How can a small helical protein hold on to a surface where greasy side chains lie among charged ones? It has to cover nonpolar groups without stranding polar ones away from water. Here the surface belongs to ArsD, the arsenical resistance operon trans-acting repressor from Sporomusa, and the binder is a 75-residue minibinder.

Target sequence: MKNKDCVLIEVYGGTNPNSELDQSGKQAAWEIASYEDLVKELKKSFGNSVAIRYIDTDVKGIQNDKCRQLVEAGKPFPFTVINGEPCIVGGINSKLVRRFLDERAFQMLEKLNAQNK

Starting binder: SKEELEEFIKEVKELKKLASKEDKKRIRRLIKLLEKIAKSSEELRERAMEYKEFIYGTILMMVNEHQEELAAANQ

In silico complex, binder last:
């Protein structure tokens, strides 16, 4: 039976127009390394229960309306999007990702308990 | 099955011992939710077991983070 509550994490990367580090490529290298570390940590702990992917917005554009609004508001890449909701801007932060995933675990079990009559 | 869920709860209790004081409180709350489900219908127990890998992953991430913090502080 397929698990419909699988969590999808998307990291939106892109060029920040006012950053010399982005122009030199050094910020992009740090961003990719940070993303790869996040992938390793998530795969080690969660296996197939969490899916994660990187979206290069300089190549693919931004298909998420909320992320597009963040760019228009001047928020810096990268964005971490969990199940369609942008949760983290300006960096990749595994501790914050863990906090969001913890909350989802509670929500899933609380929903099951609410069905218990 | 009830036995499978109770075995999972035992595993979670062992991992809790390695967590930070703050995260122990969070894991205790998860355990109480699981224990209530273990006493419920088989349908709810099987649904909880479908979430097993995800739940275990959140606990592993808490524990690994704490153990890394302890290692960094000591060495």
């Amino acid at each position: 039976m397929k698990n419909k509550d699988c969590v999808l994490i998307e990291v939106y990367g892109g060029t920040n127009p006012n950053s010399e580090l982005d122009q030199s490529g050094k910020q992009a290298a740090w961003e990719i390394a940070s993303y790869e570390d996040l992938v390793k940590e998530l795969k080690k702990s969660f296996g197939n229960s969490v899916a994660i992917r990187y979206i290069d917005t300089d190549v693919k554009g931004i298909q998420n309306d909320k992320c597009r609004q963040l760019v228009e508001a001047g928020k810096p890449f990268p964005f971490t999007v969990i199940n369609g909701e942008p949760c983290i801007v300006g960096g990749i932060n595994s501790k914050l990702v863990r906090r969001f995933l913890d909350e989802r675990a509670f929500q899933m079990l609380e929903k099951l308990n609410a069905q218990n009559k | 099955s009830k036995e499978e869920l109770e075995e999972f709860i035992k595993e979670v209790k062992e991992l809790k011992k390695l967590a930070s004081k703050e995260d122990k409180k969070r894991i205790r709350r998860l355990i109480k939710l699981l224990e209530k489900i273990a006493k419920s219908s088989e349908e709810l127990r099987e649904r909880a077991m479908e979430y097993k890998e995800f739940i275990y992953g959140t606990i592993l991430m808490m524990v690994n983070e704490h153990q890394e913090e302890l290692a960094a502080a000591n060495q």

Nothing is measured in a laboratory: both the structures and the effect of each change are computed. Every variant is made from and compared with the parent sequence, the best design up to that point. Residues belong to the binder unless called the target's.

## Variant 1

Problem: What does F54->P do in helix 3?

Solution: It is predicted to be severely damaging. F54 lies against the target's V7, F46, V50, L101, R104, A105 and M108, a largely nonpolar pocket. With proline, the binder cannot be placed reliably. Losing the ring probably empties the pocket, and proline may also distort the helix.

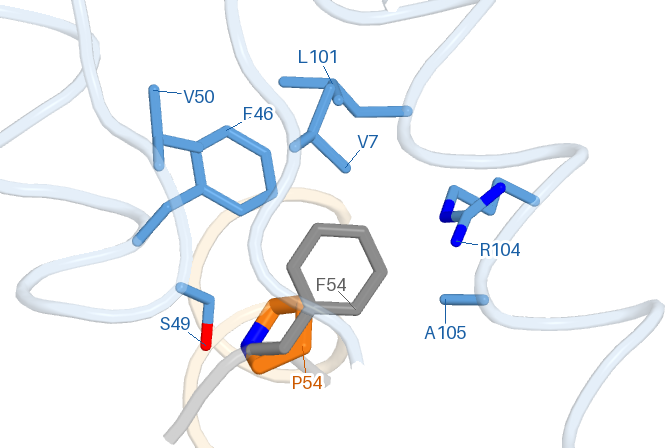
F54->P near target V7, F46, V50 and L101, with the old side chain gray, the new one orange and target residues blue. Here and below, any dashes link polar atoms that lie close in one sampled model; the text goes by what most predictions agree on, which may be fewer bonds.

## Variant 2

Problem: How do F54->A and L60->F fare in helix 3?

Solution: The pair is predicted to impair binding greatly, and no trustworthy complex forms. Alanine suits a helix but cannot fill the space F54 occupies. That is a likely cause, though enlarging L60, which rests on target S45, may contribute.

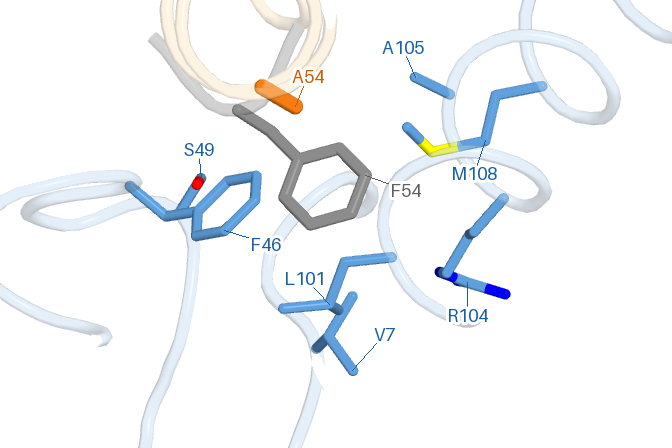
F54->A beside target V7, F46, L101 and A105.

## Variant 3

Problem: What follows from L60->Q alone?

Solution: It is predicted to be tolerated, and the parent sequence stays. Glutamine rests against target S45 as leucine does, suggesting that this small polar neighbor needs no greasy partner.

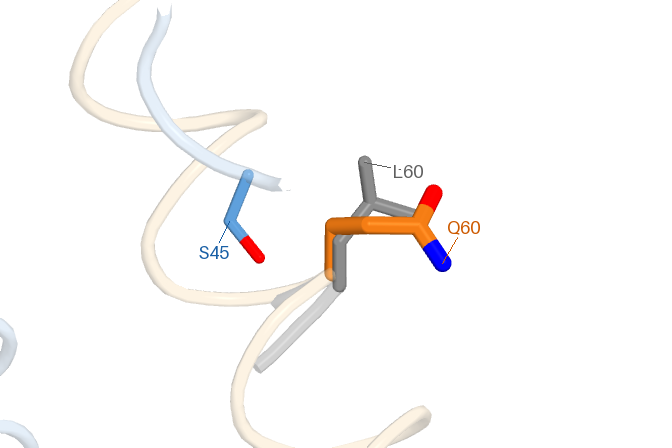
L60->Q beside target S45.

## Variant 4

Problem: What happens with L30->G in helix 2 and F54->A in helix 3?

Solution: The variant is far less likely to bind, by the model, and its placement is uncertain. L30 covers target A105 and F106, so both mutations strip away nonpolar surface. Glycine may loosen the helix too; their shares cannot be separated.

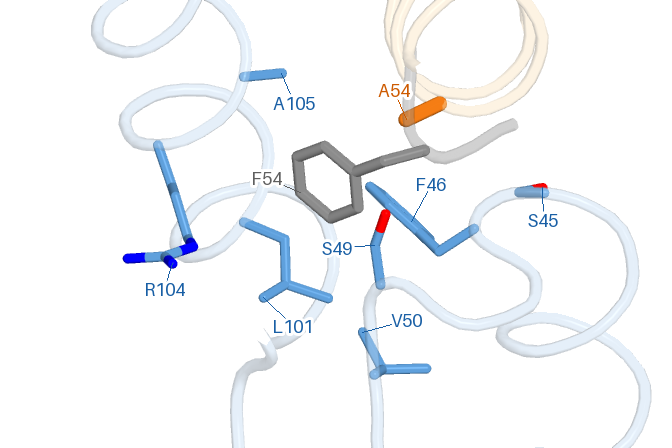
F54->A near target F46, V50, L101 and A105.

## Variant 5

Problem: How do L30->F, A48->V and N64->K compare with the parent sequence?

Solution: The modelled interaction gets weaker. F30 adds target D102 and L109 to leucine's partners, and V48 reaches target L109. K64, like asparagine, only grazes target K44 and S45. Meanwhile L33 loses its backbone hydrogen bond to target N113, I37 leaves target L112, and L60 leaves target S45. Local gains may come at the cost of fit elsewhere.

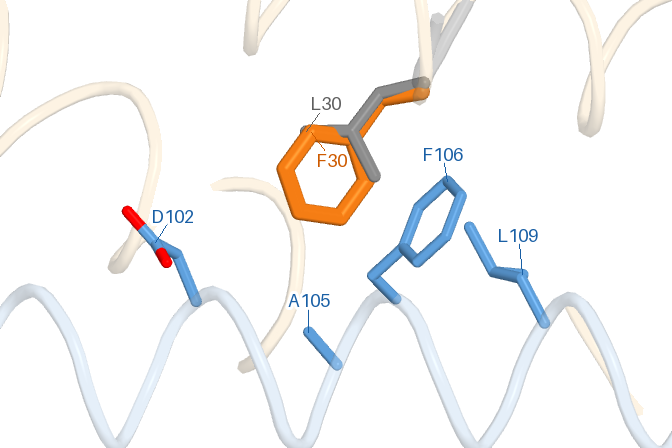
L30->F with target D102, A105, F106 and L109.

## Variant 6

Problem: What is the effect of E65->N, late in helix 3?

Solution: Predicted binding is about unchanged, so the parent sequence remains. E65 lies against target K95 and forms a salt bridge with target R98. Asparagine instead touches and hydrogen-bonds to R98, while M61 loses target L42. The negative charge appears dispensable.

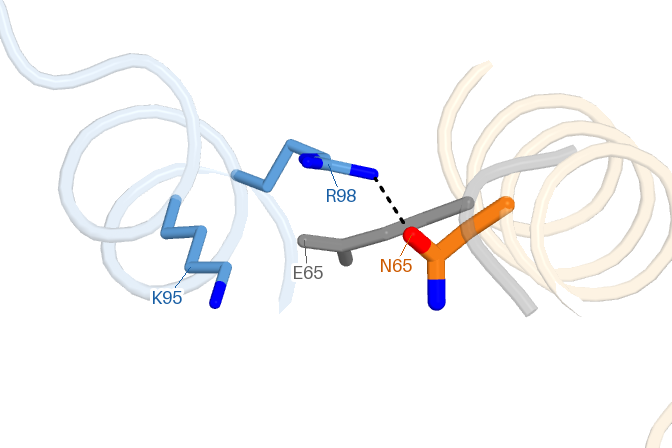
E65->N near target K95 and R98.

## Variant 7

Problem: What do G57->M and E65->Y do to helix 3?

Solution: They give a much poorer predicted binder, with no dependable bound structure. G57 just skims target S45 and F46, where methionine may find no room. Tyrosine also removes the salt bridge to target R98, but asparagine does so harmlessly, making added bulk the likelier trouble.

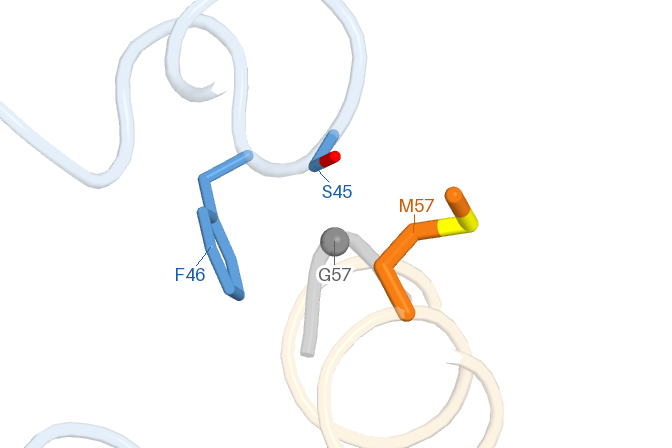
G57->M next to target S45 and F46.

## Variant 8

Problem: What comes of E69->N, near the end of helix 3?

Solution: The model finds it about neutral, and it is not carried forward. E69 only brushes target K95, and asparagine makes no lasting contact, so there seems to be little to lose.

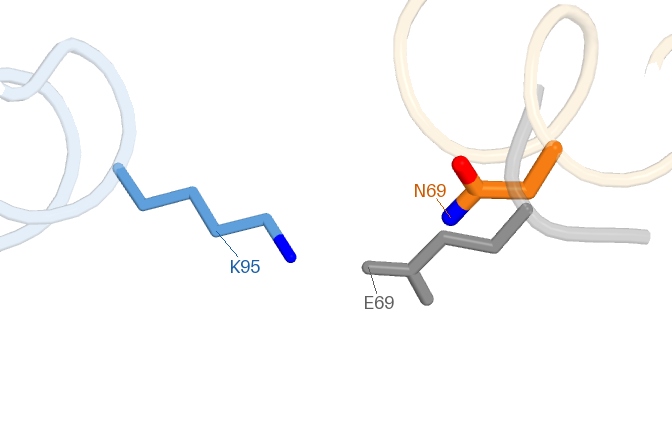
E69->N near target K95.

## Variant 9

Problem: How does I37->Q fare in helix 2?

Solution: It is predicted to impair binding. I37 sits against target L112 and N113. Glutamine still touches L112 and hydrogen-bonds to N113, but the bond from the L33 backbone to N113 disappears. The new bond may merely replace the old, while the leucine gets a less greasy neighbor.

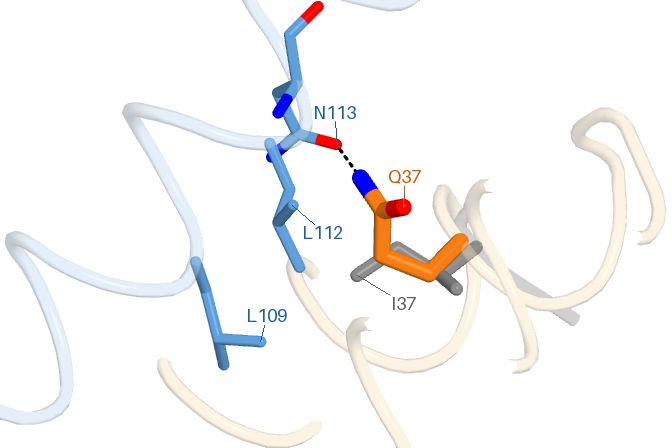
I37->Q with target L109, L112 and N113.

## Variant 10

Problem: What results from E53->R, F54->L and L60->E in helix 3?

Solution: The modelled interaction gets much weaker, leaving no convincing complex. E53 normally hydrogen-bonds to the backbone of target N48 and touches target S49. Arginine reverses its charge, leucine probably underfills the F54 pocket, and glutamate brings a charge beside target S45. Any of these could matter.

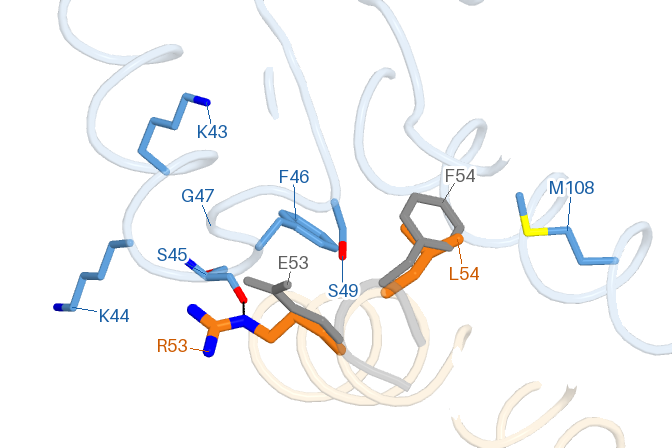
F54->L and E53->R near target K44, S45, F46 and S49.

## Variant 11

Problem: How does the binder respond to L30->K, A48->K and F54->W?

Solution: The combination is predicted to be very damaging, and the binding geometry becomes uncertain. The lysines put charge where the parent sequence faces target A105, F106 and L112, all nonpolar. Tryptophan may be too large for the F54 pocket, although it is not tested alone.

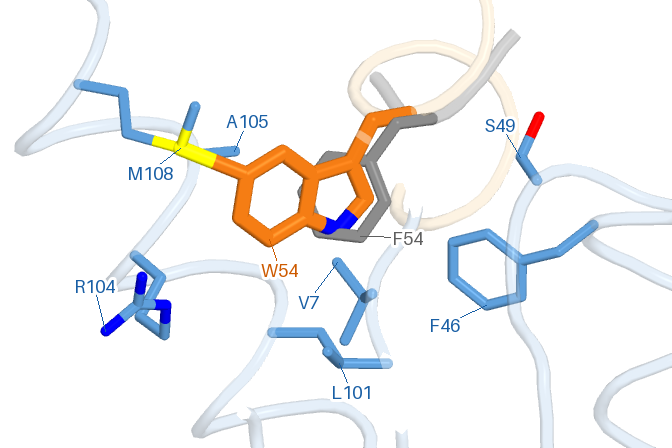
F54->W among target V7, F46, L101 and M108.

## Variant 12

Problem: What do R29->Y and L33->F do in helix 2?

Solution: By the model, this variant is much less likely to bind, and it finds no reliable position. R29 lies on target F106, while L33 fits against target L109 and E110 and bonds through its backbone to target N113. The rings may crowd this closely fitted stretch.

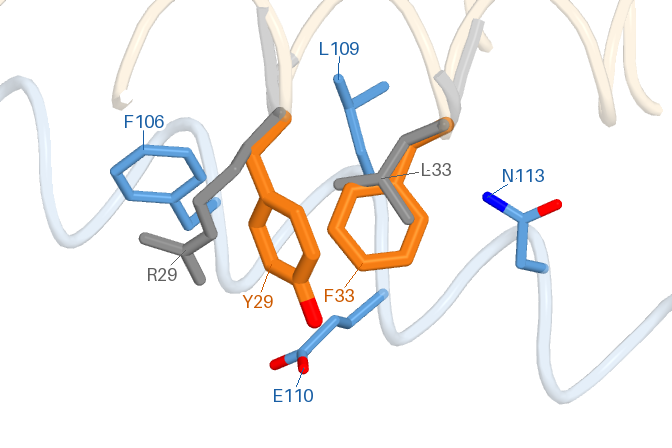
L33->F and R29->Y near target F106, L109, E110 and N113.

## Variant 13

Problem: What is the outcome of I37->W, Y51->Q and E53->A?

Solution: A far poorer predicted binder results, without a credible bound structure. Tryptophan may overfill the space by target L112 and N113. Glutamine replaces a ring touching target D5, M108 and L112, and alanine cannot make E53's hydrogen bond to target N48. No single culprit is established.

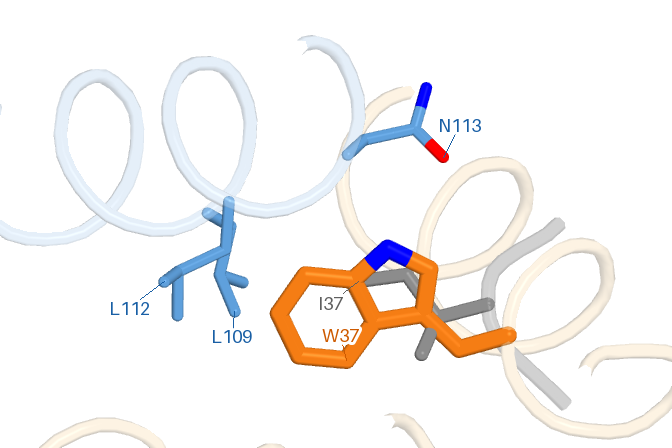
I37->W beside target L109, L112 and N113.

## Variant 14

Problem: What happens when A48->V is paired with Y51->Q in helix 3?

Solution: The pair is predicted to improve binding and becomes the parent sequence. A48 only grazes target L112, whereas valine settles against target L109. Q51 keeps target D5 and M108 but releases L112. I55 shifts from L109 to M108, which F54 leaves. R26 gains a salt bridge to target E103 and escapes the like charge of target R99.

The helix plausibly seats better with this redistribution of bulk. Both mutations also appear in poorer variants, so context matters and neither earns sole credit.

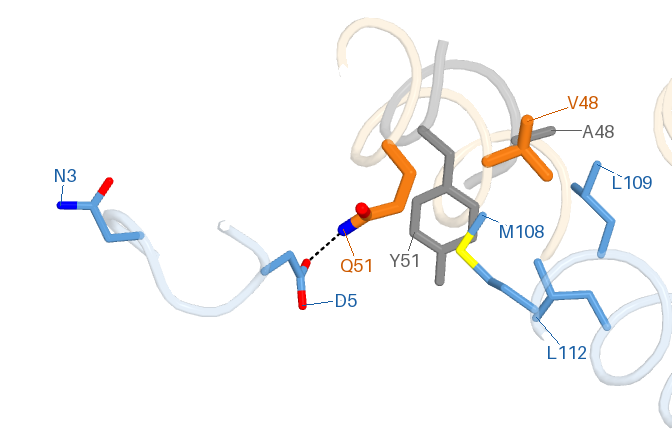
Y51->Q and A48->V with target D5, M108, L109 and L112.

## Variant 15

Problem: How do F54->L, M61->W and M62->W fare in helix 3?

Solution: They are predicted to impair binding severely, and the complex is no longer well defined. M61 nestles among target L42, S45, F46, S94 and R98, and M62 meets target R98 and D102. Rigid tryptophans may not fit where flexible methionines do, and the F54 ring is lost as well.

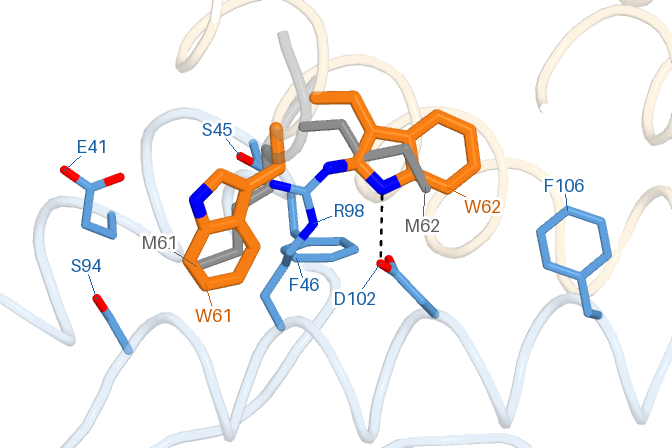
M61->W and M62->W near target S45, F46, S94, R98 and D102.

## Variant 16

Problem: What does E65->Q do?

Solution: It is predicted to be advantageous and joins the parent sequence. The salt bridge to target R98 becomes a hydrogen bond, and Q65 also touches target K95 and bonds to the backbone of target S94. Glutamine keeps glutamate's length but can donate hydrogen bonds, which probably explains the gain; asparagine has a shorter reach.

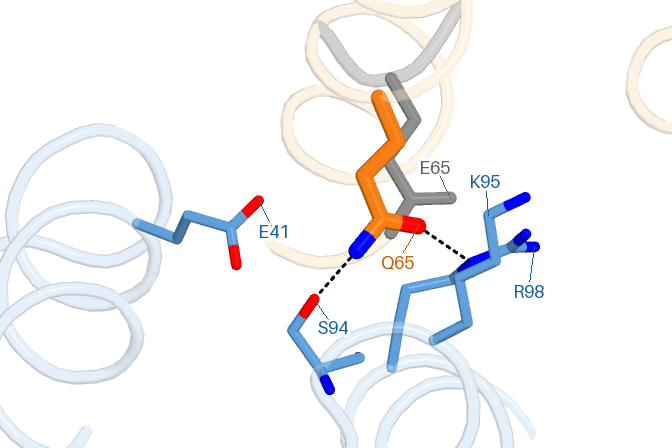
E65->Q with target S94, K95 and R98.

## Variant 17

Problem: What follows from R29->S, K36->M and Q65->N?

Solution: The modelled interaction gets weaker. S29 and M36 preserve contact with target F106 and N113, respectively. N65 touches target R98 but lacks glutamine's hydrogen bonds. D23 also loses its salt bridge to R98, L30 leaves target L109, and M61 leaves target S94. Shortening position 65 is a plausible cause, though it is not isolated.

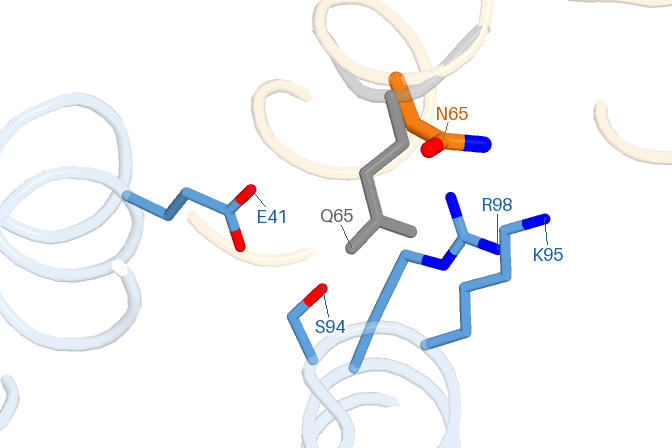
Q65->N near target S94, K95 and R98.

## Variant 18

Problem: What do L44->Y, F54->N and I55->H do in helix 3?

Solution: The variant is a much poorer predicted binder. Y44 keeps leucine's contacts with target L112 and N116 and adds a hydrogen bond to the backbone of target Q115. H55 trades target M108 for A105 and L109. N54 bonds to target S49 but abandons the pocket, and helix 2 loses contacts with target L112 and N113. New polar bonds seem a poor exchange for nonpolar burial.

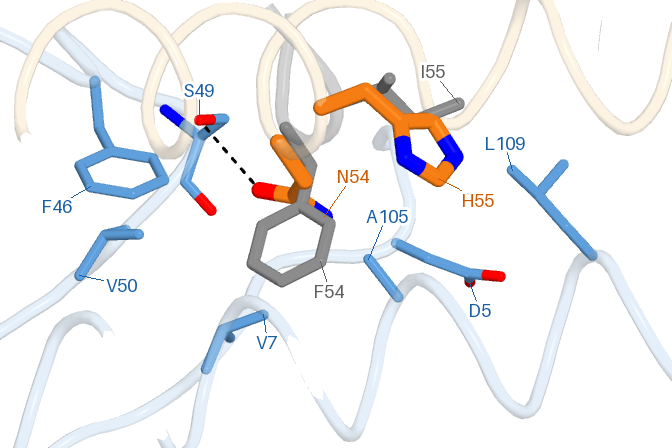
F54->N and I55->H near target F46, S49, A105 and L109.

## Variant 19

Problem: How do R29->K and L30->Y in helix 2 fare with I59->M in helix 3?

Solution: Together they are predicted to improve binding, and all are kept. K29 still lies on target F106, and position 59 has no persistent target contact before or after. Y30 keeps leucine's partners, target F106 and L109, adds target A105 and D102, and hydrogen-bonds to both the side chain and backbone of D102. I55 regains L109.

Tyrosine's hydroxyl suits this boundary between nonpolar and acidic surface and may distinguish it from the phenylalanine of variant 5. That remains an inference, since both come with other mutations.

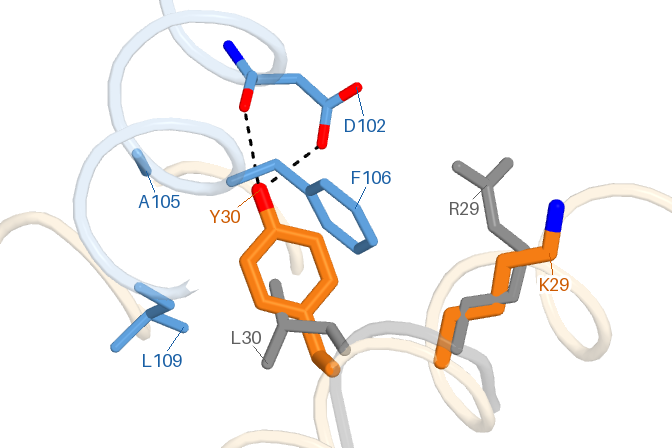
L30->Y and R29->K with target D102, A105, F106 and L109.

## What the target wants

Variant 19 is the best design overall, a far better predicted binder than the start, with a confidently modelled interface. It carries R29->K, L30->Y, A48->V, Y51->Q, I59->M and E65->Q.

Final binder: SKEELEEFIKEVKELKKLASKEDKKRIRKYIKLLEKIAKSSEELRERVMEQKEFIYGTMLMMVNQHQEELAAANQ

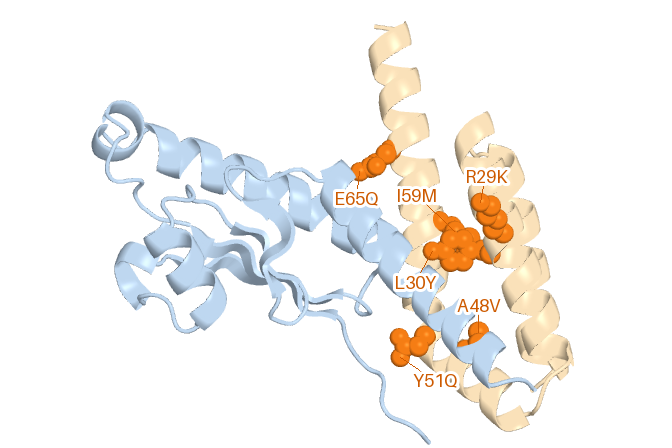
The final complex, with the target pale blue, the binder pale orange and side chains that differ from the start as orange spheres.

The predictions favor phenylalanine at position 54, filling the pocket around target V7, F46, V50 and L101, with T58 and flexible M61 and M62 alongside. They favor moderately sized nonpolar residues at 33, 37, 48 and 55 along target M108 to N113, with V48 accompanied by Q51.

At the polar margins, they favor tyrosine at 30, tested only in combination, and glutamine at 65, reaching target S94 and K95. D23 and R26 supply complementary charges to target R98, D102 and E103. Positions 60 and 69 tolerate neutral amides.

The predictions argue against replacing F54, as every variant that does so fares far worse, and against glutamine at 37. More tentatively, because these changes come in groups, they discourage added bulk at 33, 37, 57, 61 and 62, and lysines facing the target's nonpolar surface.